Researcher: The target is bacterial beta-porphyranase B.

Target sequence: MRKTVLYLSAASLFLSSYTLKNDKEYSLAEEHIKNLPEAPEGYKWVVNEDYTDEFNGKRLNAAKWHAKSPYWTNGRPPATFKAENVSVKKGCLRIINTVLSPTEGLDGKPGDKYRLAGGAVASVKNQAHYGYYETRMKASLTTMSSTFWLSNRPVMKEIMKGGKKIKTWSSQELDIIETMGIIRSVNPDNPWNKTWNMQMNSNTHYWYQEQGGKRTDNTAKRSDVVSYMTDPSAEDFHTYGCWWVDANTVKFYYDGKYMYTIKPTTKYTDTPFDRPMFIHIVTETYDWEKQVPTAEDLKDKDKSTTYYDWVRAYKLVPIEE

Starting minibinder: TVRRFIRKLIATDLSNEEQLEKLWEFLDKFDLDDFSDEEMEMLEELYDYLVNGGSSHFDFRFR

Computed backbone of the complex, before any changes:
Amino acid sequence: MRKTVLYLSAASLFLSSYTLKNDKEYSLAEEHIKNLPEAPEGYKWVVNEDYTDEFNGKRLNAAKWHAKSPYWTNGRPPATFKAENVSVKKGCLRIINTVLSPTEGLDGKPGDKYRLAGGAVASVKNQAHYGYYETRMKASLTTMSSTFWLSNRPVMKEIMKGGKKIKTWSSQELDIIETMGIIRSVNPDNPWNKTWNMQMNSNTHYWYQEQGGKRTDNTAKRSDVVSYMTDPSAEDFHTYGCWWVDANTVKFYYDGKYMYTIKPTTKYTDTPFDRPMFIHIVTETYDWEKQVPTAEDLKDKDKSTTYYDWVRAYKLVPIEE
Amino acid sequence: TVRRFIRKLIATDLSNEEQLEKLWEFLDKFDLDDFSDEEMEMLEELYDYLVNGGSSHFDFRFR
């Protein structure tokens, strides 16, 4: 109404129509609220615009996302990350997995552990804190991972131990989905990997180190041991969602269906997941796994690409506002 | 200063694990309250660099 008064020509009508179309593109994430878990009494879901992206532009929105994480640039051998492997077109964020060119240090030079590349997209903002986070993703048809997760940076604290102040480091990682589109071998140390392409694989990690100790990875059990997808993760698009309820409770969803709950470890604190996080979208090799793609495996660009149709983030607000 | 410590440490031939040990030795000389917010951030960034591998933000800031 207000803008319509300012534009009484044919151009004014076009501008008003254009403005309304832009509002409706935002509302796709709002219309999706009907598919979220029921909000607690007295609360409603609202879109968190800082982390919501429909990927409808011609390039990655640099106000929301780094095309290459500035905080984790090398990856795990044999795959590194390249900003050039990340693109936005035809309504998807795309991460292609590739072989490094010969000029990128493939020839066994001292310290050159990398011969492949994926991508590591990270949110610019680091204030994701509780709420619901979801992507619509089609995994690459490769032995490289396709992922959607959150983490924060380590913080230093002091505790008293044996009458002495000691320093500690801690950080948290919330993995909504880590999948591998093809399984070619099974690491005997990780036999669950034989169905990795068919499992919704979510996790919570509490990373901890105290002075005089080793850095530890502290995970927690899922409420349901078995979590099957309807088809392999590379077969088609599916939604992978997480309700970060509070510091102690994270719930996971596949195609809008509740799968399981994880209660992060309380080994070090009563509120393990109470700090805000970045959002990450990463494809990688795991250096403890026994299956790495060959150059032949990566020749087909459509099969070697992970596709993200959208990322949608939501927060709870009181209705009485 | 914390910035001088970091720059000297990363200029060595030490491995990341050996550099982490040097970081612990440095931290043992101080209480947490001895550090400014900026110094805390620099130490947190160094720790994260050493345990997770390369970081272009770290390299730009300190190299």

Modeller: Every structure and binding outcome here is computed, not measured.

Researcher: In the first round, is binding impaired by L20S/G54Y in the binder?

Modeller: No, it's predicted to be preserved, and the starting design remains the template. Leu20, in helix 2, only grazes the target's Gln209, so serine has little to lose. Loop residue Gly54 shares a backbone hydrogen bond with the target's Thr73, whereas tyrosine merely brushes Thr73 and Asn74. The binder's Leu43 and Glu44 also lose contacts with the target's Met156, apparently at little net cost.

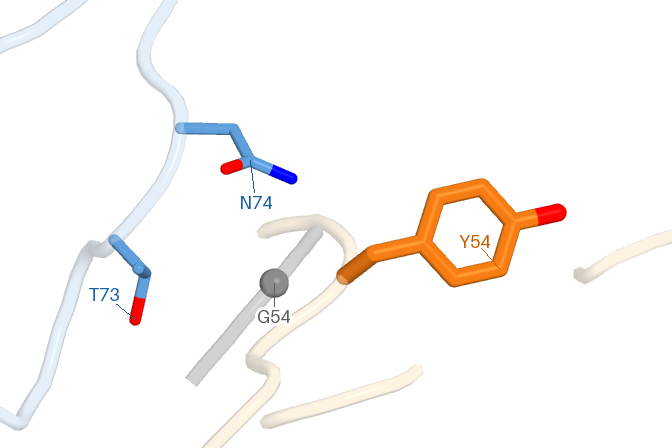
G54Y beside the target's Thr73 and Asn74, with the old side chain gray, the new one orange and target residues blue. These views use one predicted model apiece and draw its polar contacts as dashes; some don't hold up in repeat predictions, and the text doesn't count them.

Researcher: Is the L32N/L43A variant a weaker or stronger partner?

Modeller: Apparently neither, in the predictions, so the template stays. In the loop after helix 2, Asn32 gives up leucine's contacts with the target's Met156 and Lys157, but keeps the backbone hydrogen bond to Glu158 and adds a hydrogen bond to Lys167. Ala43, in helix 3, still reaches Met156. Neither position seems to need a full leucine.

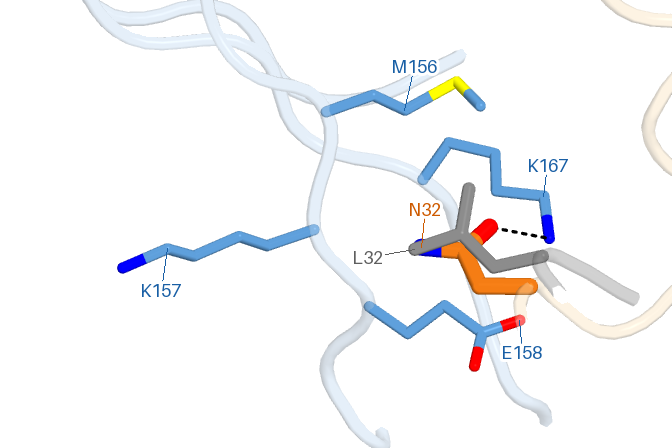
L32N with the target's Met156, Lys157, Glu158 and Lys167.

Researcher: Would L27D/H57L be expected to raise or lower binding?

Modeller: Lower it sharply, most likely, and no reliable pose emerges. In the template, Leu27 of helix 2 nestles against the target's Met156, Lys167 and Trp169, while His57 of helix 4 rests on its Pro70 and Tyr71. Burying a carboxylate against methionine and tryptophan is plausibly costly, but the histidine change could contribute too.

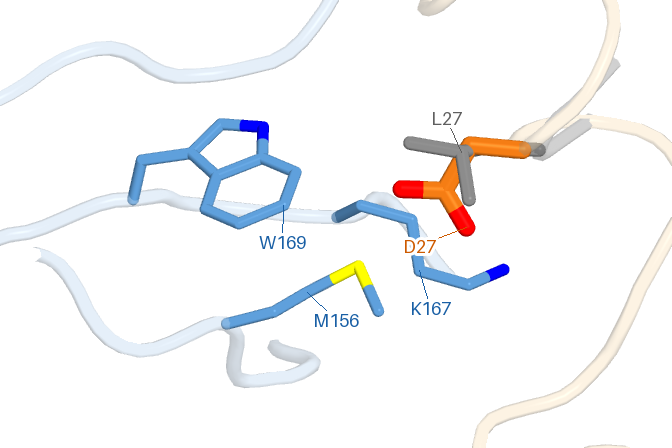
L27D laid onto the template's pose, with the target's Met156, Lys167 and Trp169.

Researcher: Does D31R/Y47L impair binding?

Modeller: No, predicted binding holds, and the template is unchanged. Loop residue Asp31 forms a salt bridge with the target's Lys165 but sits near its Glu158. Arginine loses the bridge and faces a like charge in Lys165 instead. In helix 3, Leu47 lacks tyrosine's hydrogen bond to the target's Gln209, yet still covers Pro154 and Trp169 and adds Met156, which may compensate.

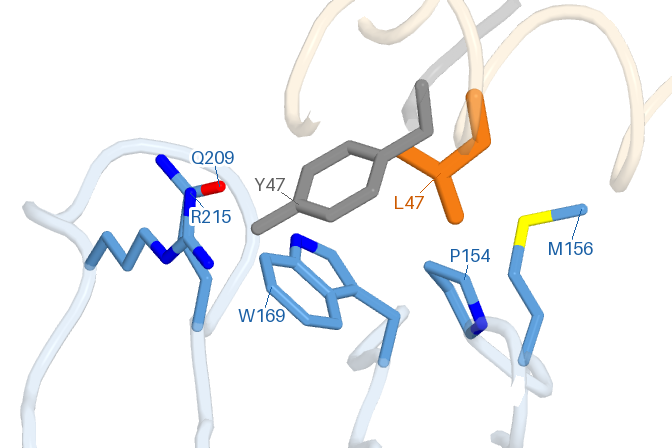
Y47L among the target's Pro154, Met156, Trp169, Gln209 and Arg215.

Researcher: Does F35D/D48E make a weaker or stronger partner?

Modeller: Much weaker, the predictions suggest. Loop residue Phe35 leans on the target's Met156, while aspartate makes no lasting contact, and nearby binder residue Leu32 loses its backbone bond to the target's Glu158. Glu48, in helix 3, keeps the salt bridge to the target's Arg153. I therefore suspect the lost phenylalanine, although the changes aren't separated.

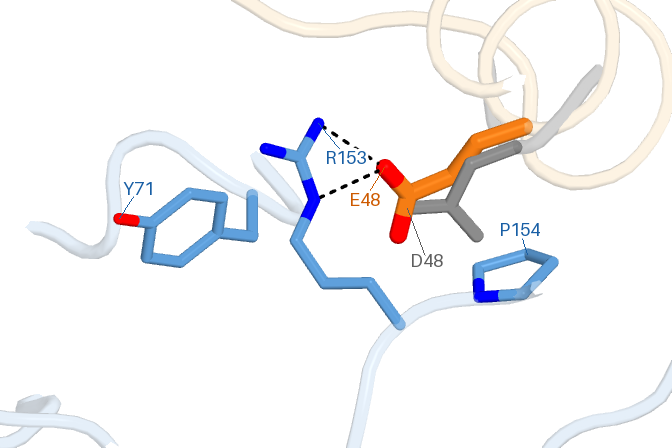
D48E near the target's Tyr71, Arg153 and Pro154.

Researcher: Should W24D/L32V raise or lower binding?

Modeller: Raise it, most likely, and this becomes the template. Trp24, in helix 2, spreads over the target's Lys167, Trp169 and Gln209 through Gln211. The smaller aspartate instead hydrogen-bonds to the backbone of Gly212, while its own backbone bonds to Gln211. Val32 keeps the backbone bond to the target's Glu158, and the binder's Leu23 now reaches Trp169. A polar side chain may suit that target loop, but the gain belongs to the pair.

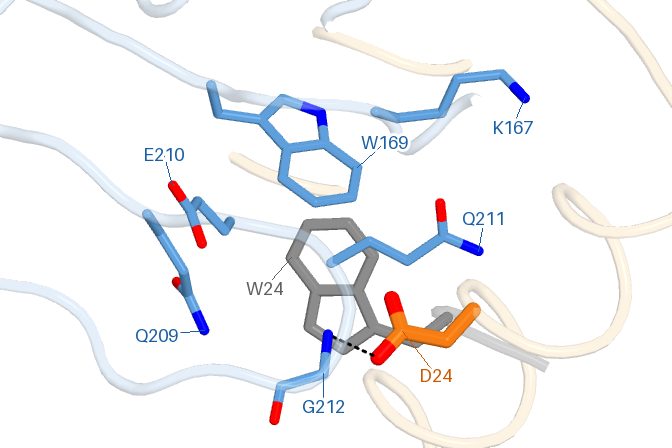
W24D with the target's Lys167, Trp169, Gln209, Glu210, Gln211 and Gly212.

Researcher: Is binding impaired by D31S/V32L?

Modeller: No, it's modelled as about equal, so we keep the template. Ser31 forfeits the salt bridge to the target's Lys165 but also removes the like charge beside Glu158. Leu32 regains the target's Met156 and Lys157, while the binder's Phe35 slips off Met156. Since restoring leucine brings no evident net cost, Asp24 looks the likelier source of the previous gain.

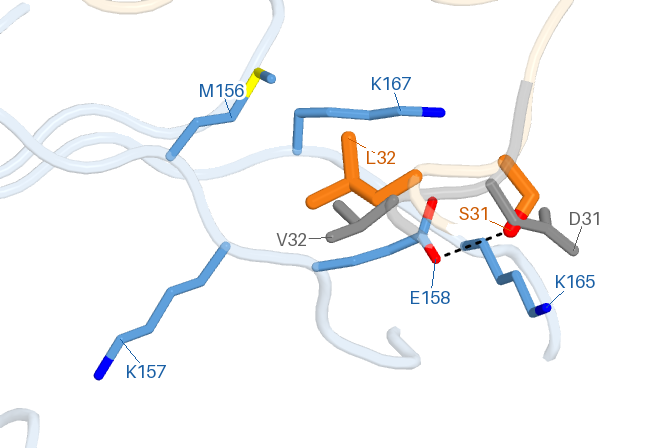
V32L and D31S beside the target's Met156, Lys157, Glu158, Lys165 and Lys167.

Researcher: Is F30H/N52E a weaker or stronger partner?

Modeller: Weaker, it appears from the models. In the loop, His30 retains phenylalanine's backbone bond to the target's Lys167. In helix 3, Glu52 turns a glancing contact with the target's Arg215 into a salt bridge. Farther along, however, the binder's Ser55 loses contact with the target's Tyr71, and His57 loses its backbone bond to Pro70. Those losses may outweigh the new charge pair.

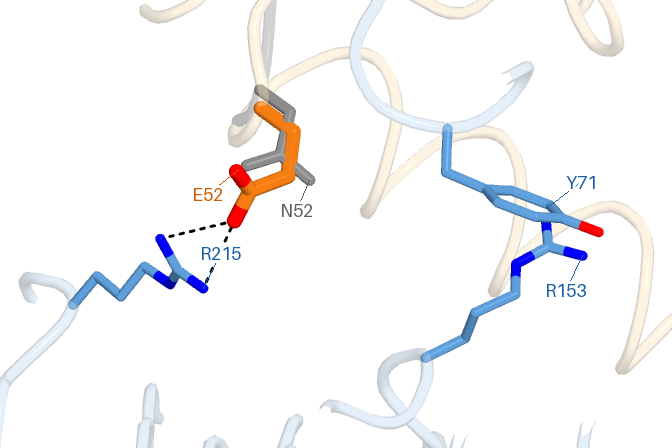
N52E near the target's Tyr71, Arg153 and Arg215.

Researcher: Would you expect F35L/E44L to raise or lower binding?

Modeller: Lower it considerably, most likely, and the pose shifts. Leu35 hardly reaches the target's Met156. Glu44, in helix 3, lies against the target's Val155 and Met156 and hydrogen-bonds to the latter's backbone. Leucine cannot make that bond and sits by Pro154 and Trp169 instead. Either change could be responsible, though this is another setback involving Phe35.

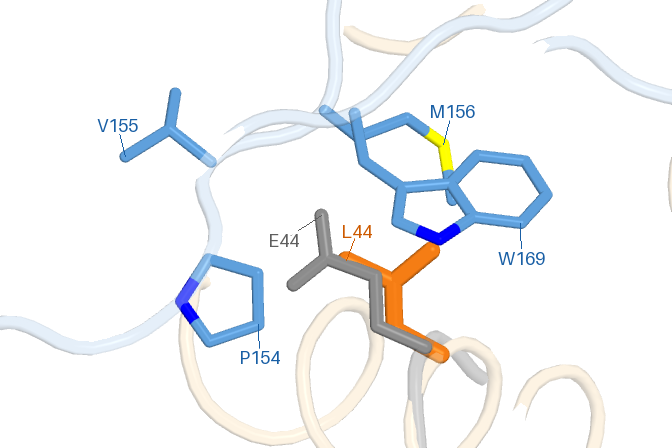
E44L with the target's Pro154, Val155, Met156 and Trp169, the old binder laid onto the new pose.

Researcher: Does L27E/S55L impair binding?

Modeller: Yes, severely in the prediction, which finds no dependable pose. Glutamate again puts a charge where Leu27 meets the target's Met156 and Trp169. Leucine in the loop at 55 removes the hydroxyl that bonds to the backbone of the target's Pro70. Both are plausible costs, and the echo of L27D points toward position 27.

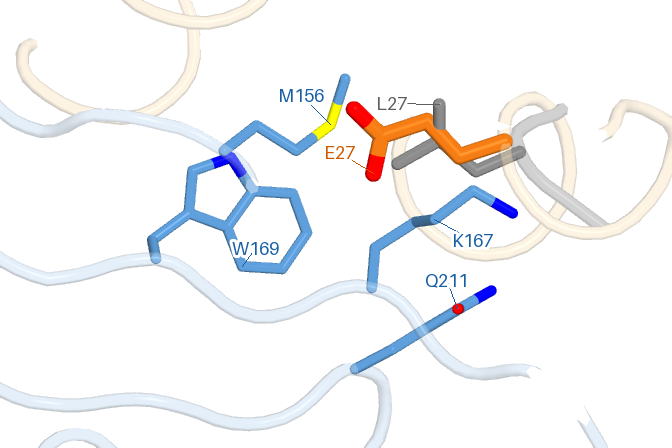
L27E laid onto the template's pose, with the target's Met156, Lys167, Trp169 and Gln211.

Researcher: Is the D48F/N52T variant weaker or stronger?

Modeller: Weaker, by the prediction. Phe48 still lies against the target's Arg153 and Pro154 but cannot form a salt bridge. Thr52, like asparagine, only skims the target's Arg215. The binder's Glu45 takes up a bridge to Arg153, while Leu23 leaves the target's Trp169. The replacement bridge may not make up for the acid lost at 48.

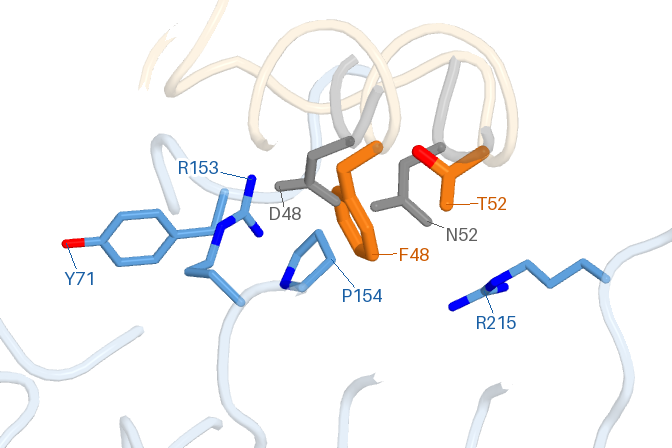
D48F and N52T with the target's Tyr71, Arg153, Pro154 and Arg215.

Researcher: Would M40K/G54P be expected to raise or lower binding?

Modeller: Raise it, most likely, and both changes enter the template. Lys40, in helix 3, keeps methionine's contact with the target's Met156 and adds a hydrogen bond to its backbone. Pro54 preserves the backbone pairing with the target's Thr73, bonds further to it and rests on Asn74. The binder's Asn52 also gains a hydrogen bond to the target's Arg215. Proline may steady the loop, though neither change is tested alone.

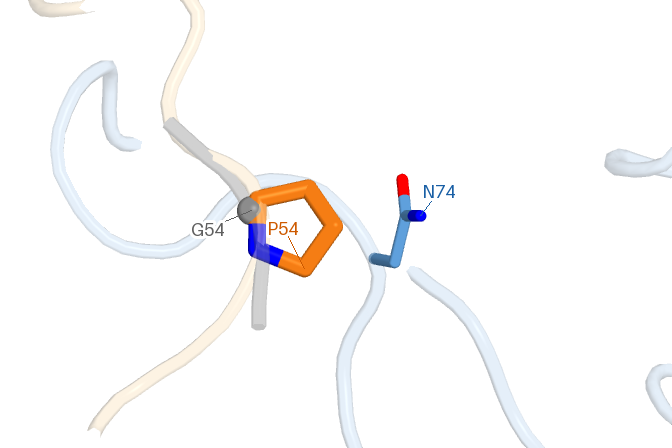
G54P next to the target's Asn74.

Researcher: Is binding impaired by F30T/Y47F?

Modeller: Yes, predicted binding falls steeply. Thr30 keeps the backbone bond to the target's Lys167, and Phe47 keeps tyrosine's nonpolar contacts, losing just the hydrogen bond to Gln209. Leucine lacked that bond too without a penalty, so the contacts don't explain this well. Phe30 might support the binder's own fold.

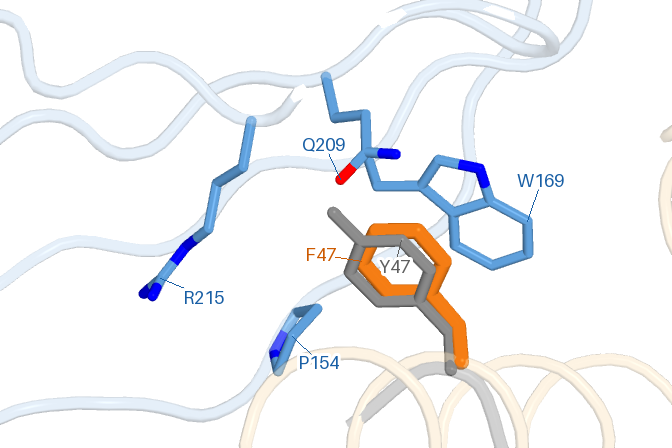
Y47F among the target's Pro154, Trp169, Gln209 and Arg215.

Researcher: Does L43V/Y47W give a weaker or stronger partner?

Modeller: Far weaker, it appears from the models. Val43 still touches the target's Met156. Trp47 covers Pro154, Trp169 and Gln209, without the hydrogen bond. Meanwhile the binder's Leu23 loses the target's Trp169, and Asp24 loses its bond to Gly212. The bulkier ring may displace helix 2, although valine, which favors helices less than leucine, could share the blame.

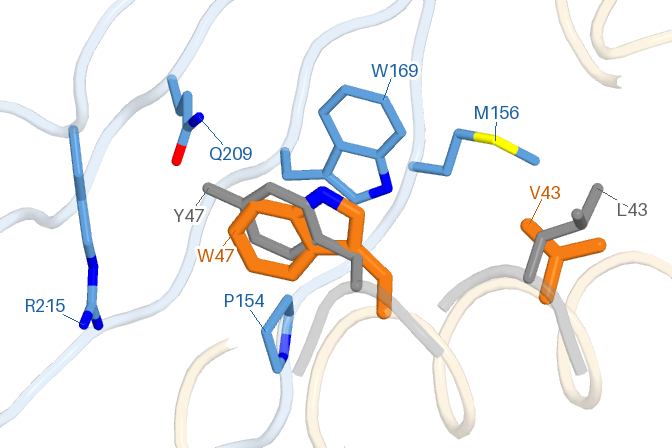
Y47W and L43V with the target's Pro154, Met156, Trp169, Gln209 and Arg215.

Researcher: Should L23D/L27G raise or lower binding?

Modeller: Lower it greatly, most likely, leaving no trustworthy pose. Both leucines of helix 2 cover the target's Trp169 in the template. Aspartate brings charge to that surface, while glycine removes a side chain and may loosen the helix. Loss of nonpolar cover would fit every change tried at 27, though each has a companion.

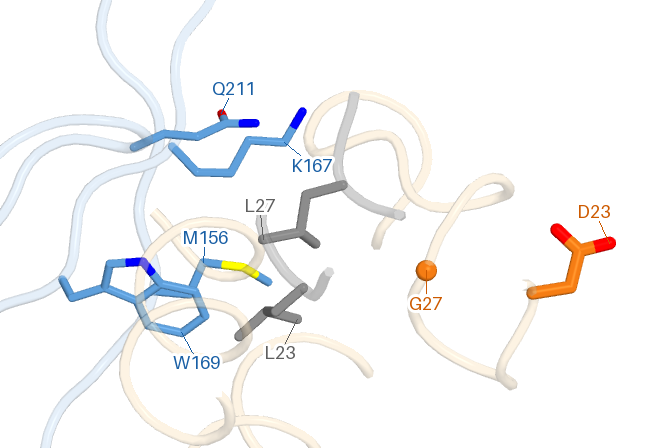
L27G and L23D laid onto the template's pose, with the target's Met156, Lys167, Trp169 and Gln211.

Researcher: Which design is best overall?

Modeller: The one carrying W24D/L32V/M40K/G54P. It is predicted to bind far better than the start, with a confidently modelled interface.

Final sequence: TVRRFIRKLIATDLSNEEQLEKLDEFLDKFDVDDFSDEEKEMLEELYDYLVNGPSSHFDFRFR

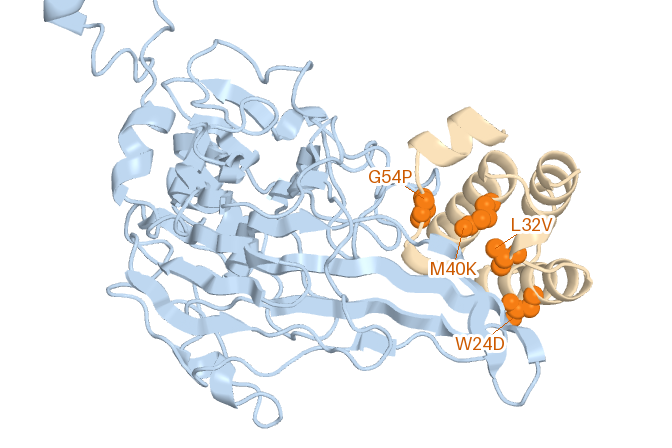
The final complex, with the target pale blue, the binder pale orange and side chains that differ from the start as orange spheres.

Researcher: What does this target want from a binder?

Modeller: The predictions favor nonpolar cover over the target's Met156 and Trp169, chiefly from the binder's Leu27, supported by Leu23, Phe35 and Tyr47. Around that, they favor polar partners: Asp24 for the target's Gly212 backbone, Lys40 and Glu44 for its Met156 backbone, and an acid at 48 for its Arg153. Pro54 through His57 hold the target's loop from Pro70 to Asn74, largely through backbone bonds. Binder positions 20, 31 and 32 look tolerant.

Since the changes come in pairs, the cautions are inferences: avoid acids or glycine at 27, replacing Phe30 or Phe35, hydrophobic residues at 44 or 48, and other aromatics at 47.